The starting design is a nanobody against putative ripening-related protein 6 of Cryptomeria japonica.

Target: MMMTMCTSASERRGRLTVNSFEKGGDGGGPSACDGHFHSNKEHWVALPPPTFHHNSNCFRKVKISARGKSTVATVIDECAKPCKDDIVDASESVWKALGVHPGSNDFGLMPITWHFIS

Starting design: QVQLQESGGGLVQAGGSLTLSCAVSGLTFSTTDSGWFRQAPGKEREFVAAITSRGSFTYYTDSVKGRFTISRDNAKNTVFLQMNSLKPEDTAVYYCAAGRPRKGFSGRLEDEYDYWGQGTQVTVSS

Predicted starting complex, target first:
């Protein structure tokens, strides 16, 4: 029996921002991946062009880590320019899963590490 | 021509309150993110508060949380900063800023804003 070792994904450094993926929110139009709006109660991210890679990374999962916590989110949209290249633009539910609530010092901009897991 | 005009600054005693206003013209205000920054003498300009175009998110620097409230009235093309429990450390020129629509807005970074007001002086005496 042969043991197969998984290669680890590349760990990336970035900054987490907050986005609304819902209709009528501050996030603009529907998802670049599927043309729909999505609930902010689910774990979504929008990625800037270098990491969104012309929709090729749509629906992939990312693991996001900060402050000793981690969570998994789904790539659902592009964070188009002038979005900075190191941004991961996440729903409020991702922030809550990382232990950061509205009104917290870090809410809306914090350092993270992250990588694709699927 | 885009114009941001602050008003409401002045002299106030410690513990007092002021409301700053920023009238925005020359933009589609309902799609504009807005912020307040301040600059004390001899210091670099620093972030105070920000609000997204529809008000879904607000952001504050630590030293003003619980004392300052940012708000907007899109019908009046105006951003407000309600400043309560003022301290001498709040003495500064306060600048209104506005940015074109963008994703990944944090509110905290000066390069997220395309337009700036001339500033209004707030002086808090002991």
């Amino acid at each position: 029996m042969m043991m197969t070792m998984c290669t680890s994904a590349s760990e990336r450094r970035g900054r987490l921002t907050v986005n609304s993926f819902e209709k009528g929110g501050d996030g603009g139009g529907p998802s670049a991946c599927d043309g729909h709006f999505h609930s902010n109660k689910e774990h979504w991210v929008a990625l800037p062009p270098p990491t969104f890679h012309h929709n090729s990374n749509c629906f992939r999962k990312v693991k996001i880590s900060a402050r000793g916590k981690s969570t998994v989110a789904t790539v659902i949209d592009e964070c188009a320019k002038p979005c900075k290249d190191d941004i991961v633009d996440a729903s409020e539910s991702v922030w809550k899963a990382l232990g950061v609530h509205p009104g917290s010092n870090d809410f809306g901009l914090m350092p993270i590490t992250w990588h694709f897991i699927s | 021509q885009v114009q941001l005009q602050e008003s409401g600054g002045g002299l106030v005693q410690a513990g007092g309150s002021l409301t700053l206003s920023c009238a925005v013209s020359g933009l589609t205000f309902s799609t504009t993110d807005s912020g307040w920054f301040r600059q004390a003498p001899g210091k670099e300009r620093e972030f105070v508060a920000a609000i997204t175009s529809r008000g879904s998110f607000t952001y504050y620097t630590d030293s003003v949380k619980g004392r300052f409230t940012i708000s907007r009235d899109n019908a009046k093309n105006t951003v407000f900063l309600q400043m309560n429990s003022l301290k001498p450390e709040d003495t500064a020129v306060y600048y209104c800023a506005a940015g074109r629509p963008r994703k990944g807005f944090s509110g905290r970074l000066e390069d997220e804003y395309d337009y700036w007001g001339q500033g209004t002086q707030v002086t808090v005496s002991s």

Residues are numbered sequentially along each chain, not by an antibody scheme. The binder's CDR2 loop hydrogen-bonds to target Asp26 and lays aromatic rings against target Val18 and Phe107, while CDR3 forms salt bridges with target Asp77 and Lys84. Every structure and outcome here is computed rather than measured.

Each candidate mutates the baseline, the best design so far, which changes only when a candidate improves on it.

## Candidate 1

What does histidine in place of Tyr59 do in CDR2?

Result: Predicted affinity is about unchanged. Tyrosine packs against target Val18, Phe107 and Gly108. The smaller ring keeps only Phe107, which apparently suffices.

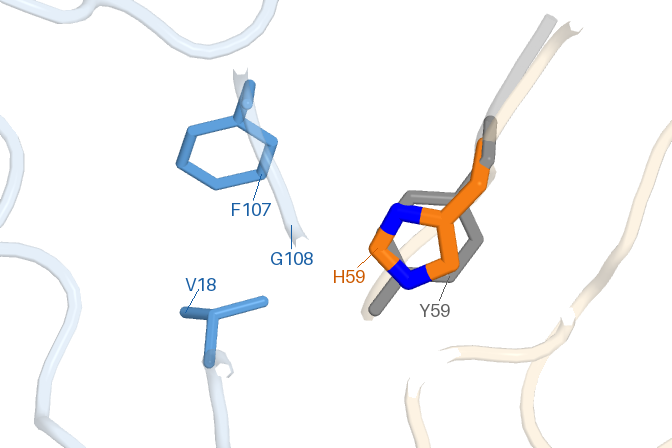
Histidine replacing Tyr59 near target Val18, Phe107 and Gly108, with the old side chain gray, the new orange and the target blue. The close-ups each come from a single predicted structure, whose polar contacts are dashed; the text follows the consensus of the predictions, so the two can differ.

## Candidate 2

How does tyrosine in place of Lys103 fare in CDR3?

Result: Predicted affinity holds steady. The salt bridge to target Asp77 and hydrogen bond to the Glu78 backbone disappear. The ring keeps contact with target Cys79 and adds Ala80, perhaps compensating.

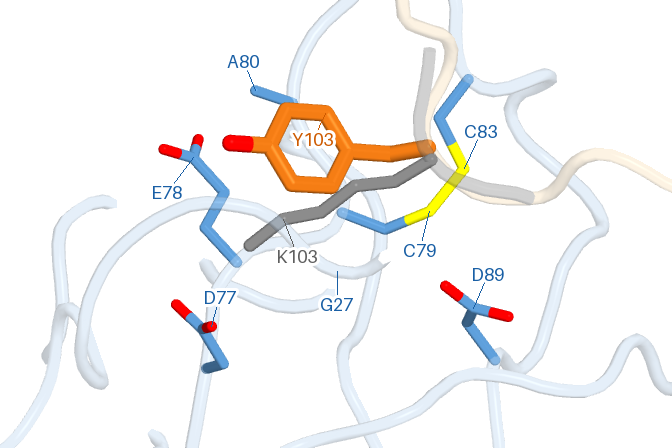
Tyrosine replacing Lys103 near target Asp77, Cys79 and Ala80.

## Candidate 3

What follows from asparagine in place of Ser106 in CDR3?

Result: Predicted affinity falls sharply. Serine rests against target Leu109, where a larger polar group may fit poorly, but the mutant's placement is too uncertain to tell.

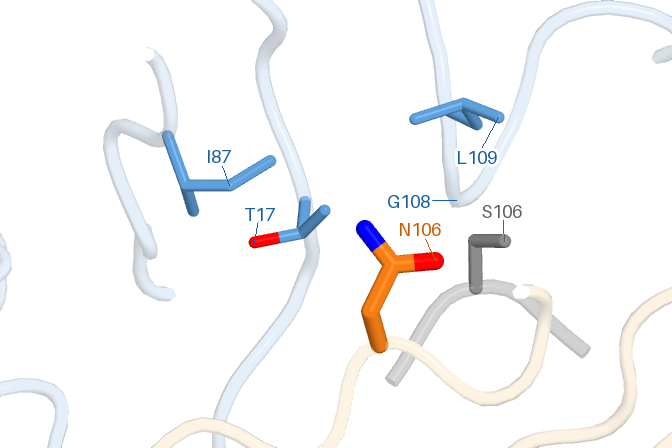
Asparagine replacing Ser106 near target Leu109.

## Candidate 4

What happens with arginine in place of Ser56 in CDR2?

Result: Predicted affinity rises sharply. Serine hydrogen-bonds to target Asp26, whereas the long, positive arginine forms a salt bridge with helical target Glu92. Binder Phe57 gains packing on target Glu92 and Pro102. These gains seem to outweigh the bonds to Asp26 lost at binder positions 52, 53 and 56. This becomes the baseline.

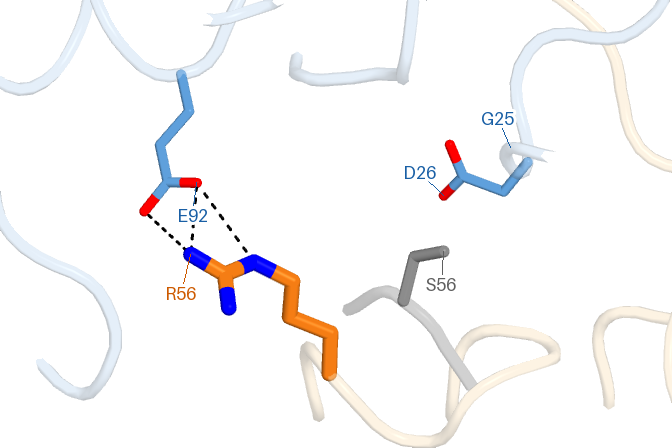
Arginine replacing Ser56 near target Asp26 and Glu92.

## Candidate 5

What about serine in place of Gly104 in CDR3?

Result: Predicted affinity drops steeply. Glycine's backbone hydrogen-bonds to target Asn19 and Asp89. Serine loses these bonds, despite gaining one to target Thr17, suggesting that a side chain keeps the backbone from settling close.

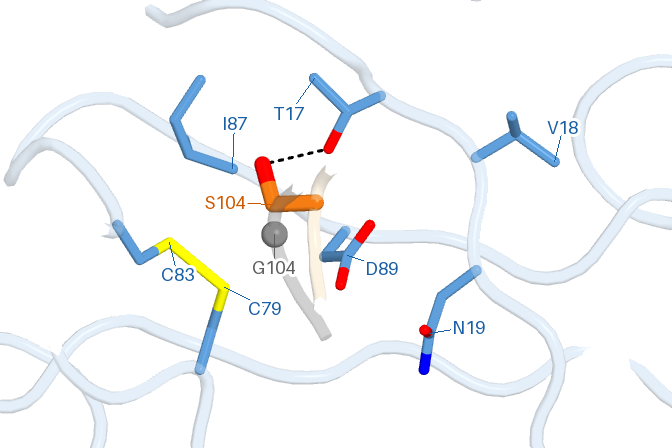
Serine replacing Gly104 near target Thr17, Asn19 and Asp89.

## Candidate 6

How does CDR3 respond to leucine in place of Phe105 and alanine in place of Ser106?

Result: There is a large fall in predicted affinity. In the baseline, Phe105's backbone bonds to target Asn19 and Ser106 touches target Leu109. No reliable arrangement emerges for the mutant, and either mutation could be responsible.

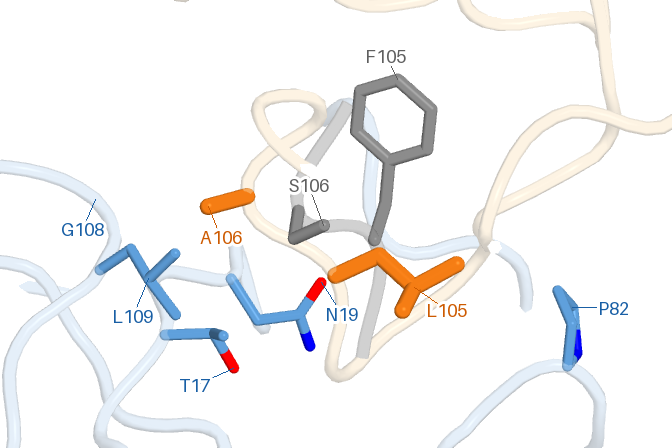
Leucine and alanine replacing Phe105 and Ser106 near target Asn19 and Leu109.

## Candidate 7

What does threonine in place of Gly104 do?

Result: Predicted affinity falls far, and the binder's position becomes uncertain. Like serine, branched threonine probably crowds the backbone's approach to target Asn19 and Asp89.

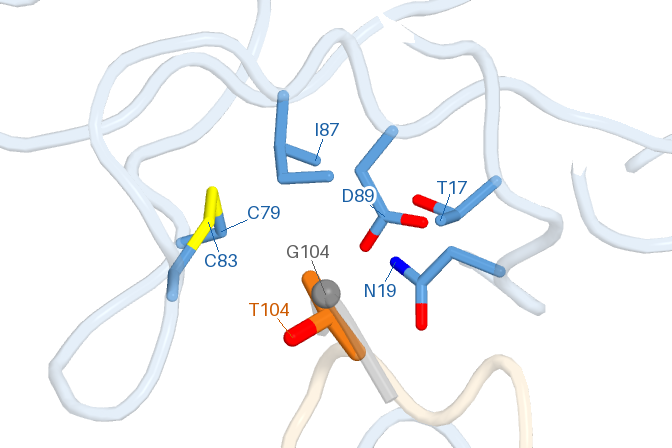
Threonine replacing Gly104 near target Asn19 and Asp89.

## Candidate 8

What comes of methionine in place of Phe105 and asparagine in place of Glu112, both in CDR3?

Result: Predicted affinity is much lower, with no dependable binding geometry. Glu112 only grazes target Pro82 in the baseline. Phe105 bonds to target Asn19 through its backbone, so its ring might support the loop's shape, though neither mutation is isolated.

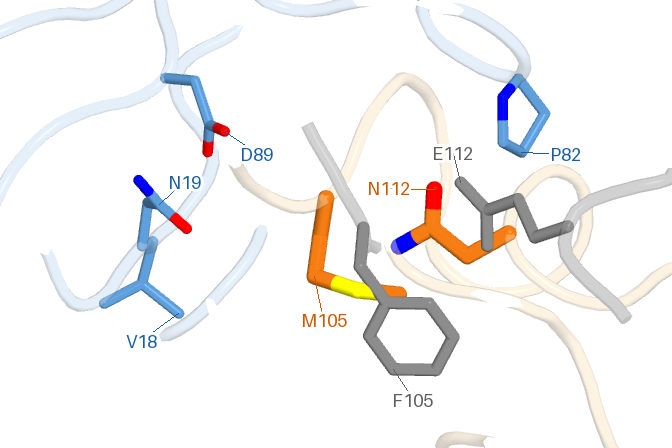
Methionine and asparagine replacing Phe105 and Glu112 near target Asn19 and Pro82.

## Candidate 9

How does leucine in place of Phe57 fare in CDR2?

Result: Predicted affinity falls steeply. Phenylalanine spans target Val18, Glu92, Pro102 and Phe107, while leucine reaches only Phe107. CDR3 also loses backbone bonds to target Asn19. This patch seems to need a broad ring, beyond hydrophobicity alone.

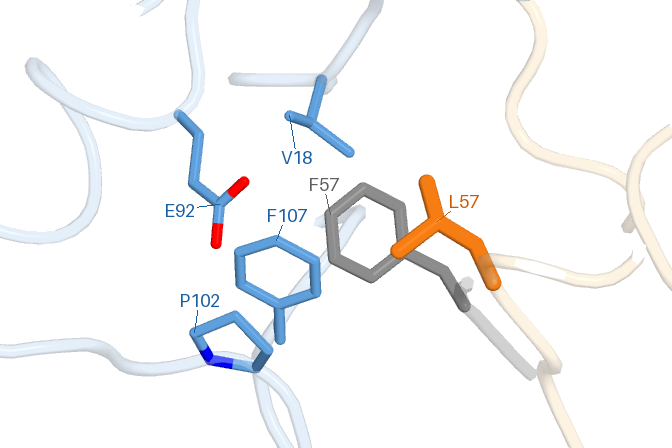
Leucine replacing Phe57 near target Val18, Glu92, Pro102 and Phe107.

## Candidate 10

What about glycine in place of Phe57 with asparagine in place of Phe105?

Result: Predicted affinity drops heavily, and the complex is poorly defined. Glycine cannot cover the patch around target Val18, which could explain the loss, but the mutation beside target Asn19 may contribute.

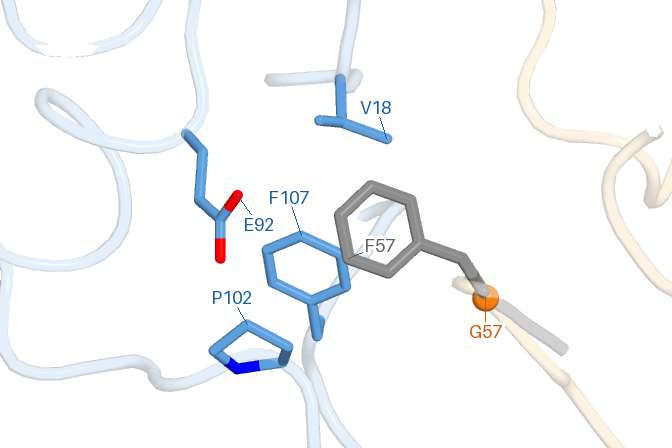
Glycine replacing Phe57 near target Val18 and Phe107.

## Candidate 11

What happens with tyrosine in place of Phe57 and valine in place of CDR3's Arg102?

Result: Predicted affinity falls. Tyrosine keeps target Val18 and Phe107 and hydrogen-bonds to Glu92, but leaves Pro102. Valine still touches target Pro82 but lacks arginine's backbone bond to Asp26. This pair alone cannot separate the effects.

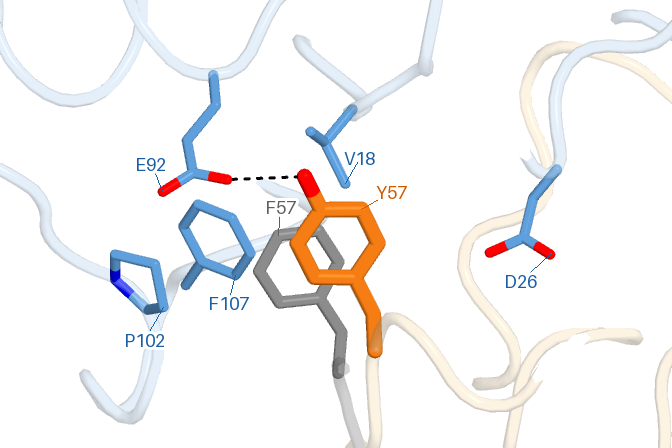
Tyrosine replacing Phe57 near target Val18, Glu92 and Phe107.

## Candidate 12

How do phenylalanine in place of CDR2's Arg54 and glycine in place of Arg102 fare?

Result: Predicted affinity declines. Phenylalanine trades a hydrogen bond to target Gly24 for packing there and a backbone bond to Asp26. Glycine loses Arg102's backbone bond to target Asp26 and scarcely reaches Pro82, possibly loosening CDR3.

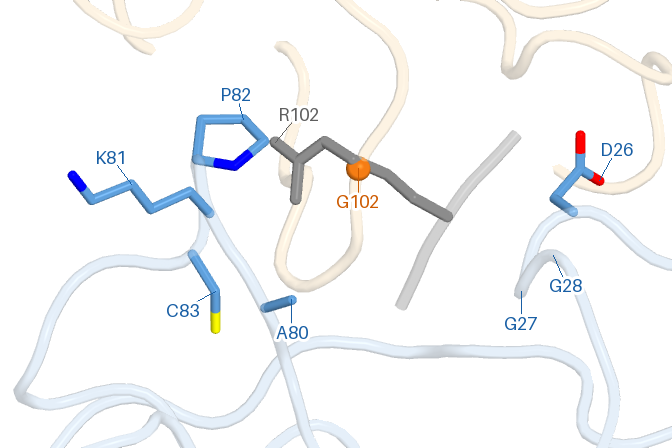
Glycine replacing Arg102 near target Asp26 and Pro82.

## Candidate 13

What follows from asparagine in place of Tyr59 and serine in place of CDR3's Pro101?

Result: The fall in predicted affinity is large. Asparagine only brushes target Phe107 and Gly108, where tyrosine packs, and serine gives up proline's contact with target Asp26. Either loss of packing may matter.

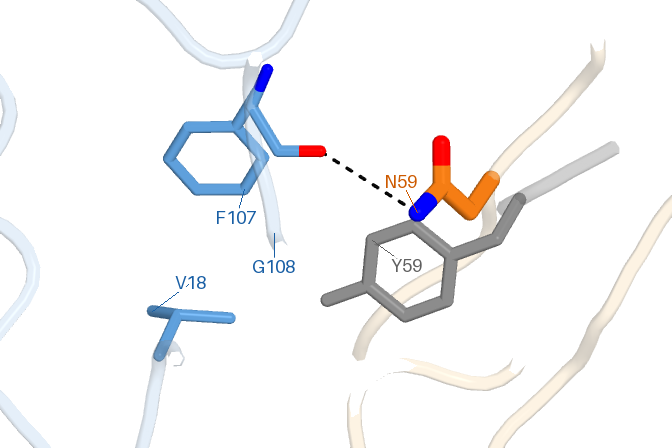
Asparagine replacing Tyr59 near target Phe107 and Gly108.

## Candidate 14

What does valine in place of Arg102 do alone?

Result: Predicted affinity falls sharply. Contact with target Pro82 survives, but the backbone bond to Asp26 goes, and binder Lys103 leaves target Phe21. Arginine may help position the loop. Candidate 11 falls less, hinting that its Tyr57 softens this loss.

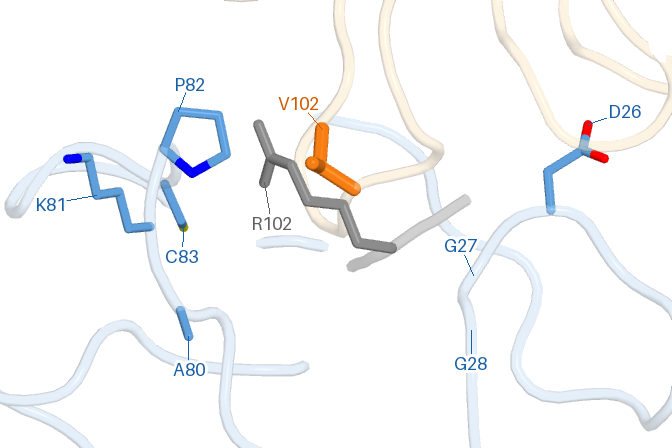
Valine replacing Arg102 near target Asp26 and Pro82.

## Candidate 15

What about glycine in place of CDR1's Asp33 with serine in place of Gly104?

Result: Predicted affinity is far lower, with no trustworthy placement. Removing Asp33 should ease repulsion from target Asp26, but any benefit fails to offset Ser104, which is costly alone.

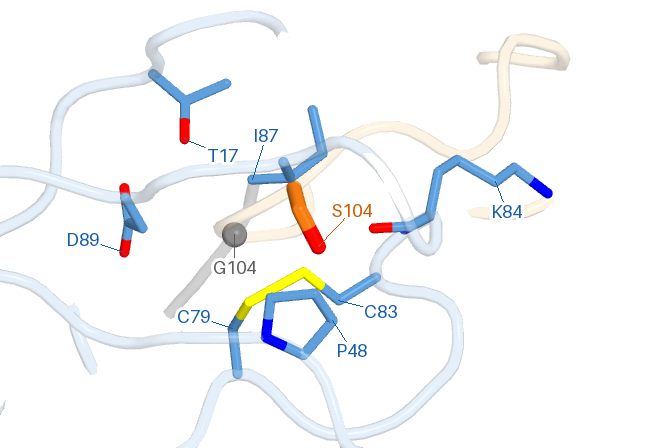
Serine replacing Gly104, overlaid on the baseline pose near target Thr17 and Asp89.

## Candidate 16

How does CDR2 respond to leucine in place of Phe57 and serine in place of Tyr59?

Result: Predicted affinity sinks far below the baseline, and the docking is uncertain. Both rings that cover target Phe107 are gone. Leu57 is already damaging alone, so serine's share is unknown.

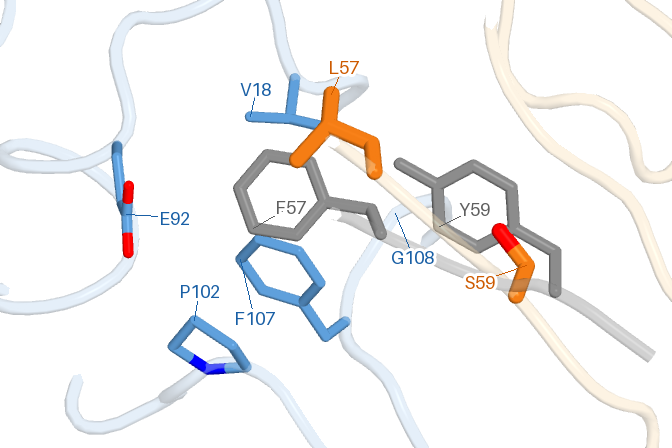
Leucine and serine replacing Phe57 and Tyr59 near target Val18 and Phe107.

## Candidate 17

What comes of alanine in place of Pro101 and phenylalanine in place of Leu109, both in CDR3?

Result: Predicted affinity rises. Alanine touches target Asp26 more lightly than proline. Phenylalanine keeps leucine's packing on target Lys84 and extends to target Leu109, while binder Arg102 gains a backbone bond to target Asn19. Wider hydrophobic coverage or a freer backbone could explain the gain. Both mutations join the baseline.

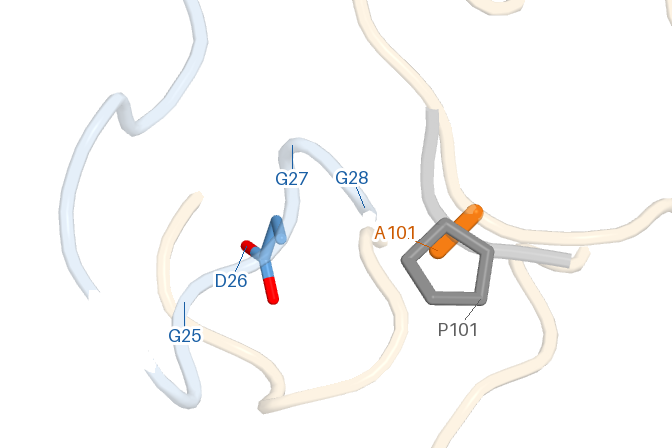
Alanine replacing Pro101 near target Asp26 and Gly28.

## Candidate 18

What happens with threonine in place of Arg54 and glutamine in place of CDR3's Arg100?

Result: Predicted affinity goes up. Threonine packs on target Gly25 instead of bonding to the Gly24 backbone. Arg100 grazes target Lys81, while glutamine makes no lasting contact. Less charge repulsion might help, but the contacts offer no clear explanation. Both mutations are kept.

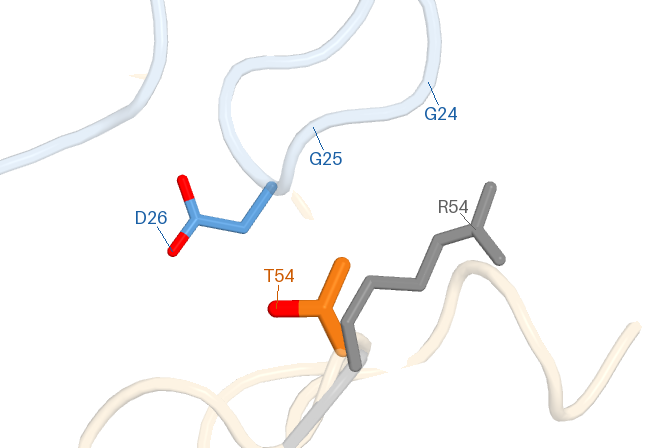
Threonine replacing Arg54 near target Gly24 and Gly25.

## What the target wants

Candidate 18 is the best design, with predicted affinity far above the start and a confidently modelled interface. It carries the mutations to Thr54, Arg56, Gln100, Ala101 and Phe109.

Final design: QVQLQESGGGLVQAGGSLTLSCAVSGLTFSTTDSGWFRQAPGKEREFVAAITSTGRFTYYTDSVKGRFTISRDNAKNTVFLQMNSLKPEDTAVYYCAAGQARKGFSGRFEDEYDYWGQGTQVTVSS

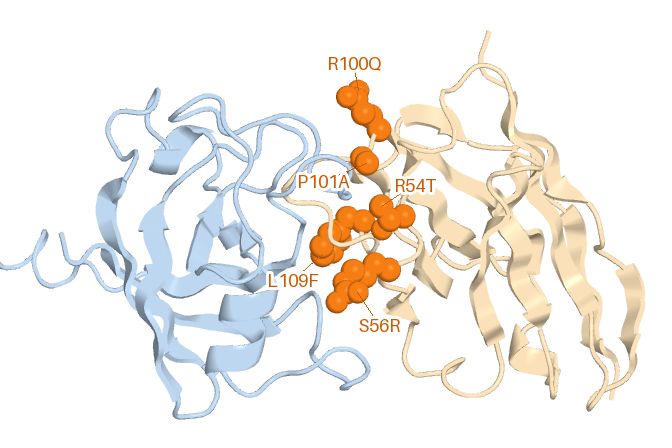
The final complex, with the target pale blue, the binder pale orange and side chains that differ from the start as orange spheres.

In CDR2, the predictions favor a long, positive side chain at 56 to reach target Glu92, and a broad aromatic ring at 57 over target Val18, Pro102 and Phe107. Position 59 seems to suit a ring too, with histidine tolerated in the starting design.

In CDR3, they favor glycine at 104, letting the backbone meet target Asn19 and Asp89, with Arg102, Phe105 and a small Ser106 retained around it. Lys103 and Asp111 pair with target Asp77 and Lys84, although tyrosine can stand in at 103 in the starting design. Alanine at 101 with phenylalanine at 109, and threonine at 54 with glutamine at 100, are supported only as pairs.

The predictions argue against adding a side chain at 104, removing the ring at 57, shortening Arg102 or putting asparagine at 106.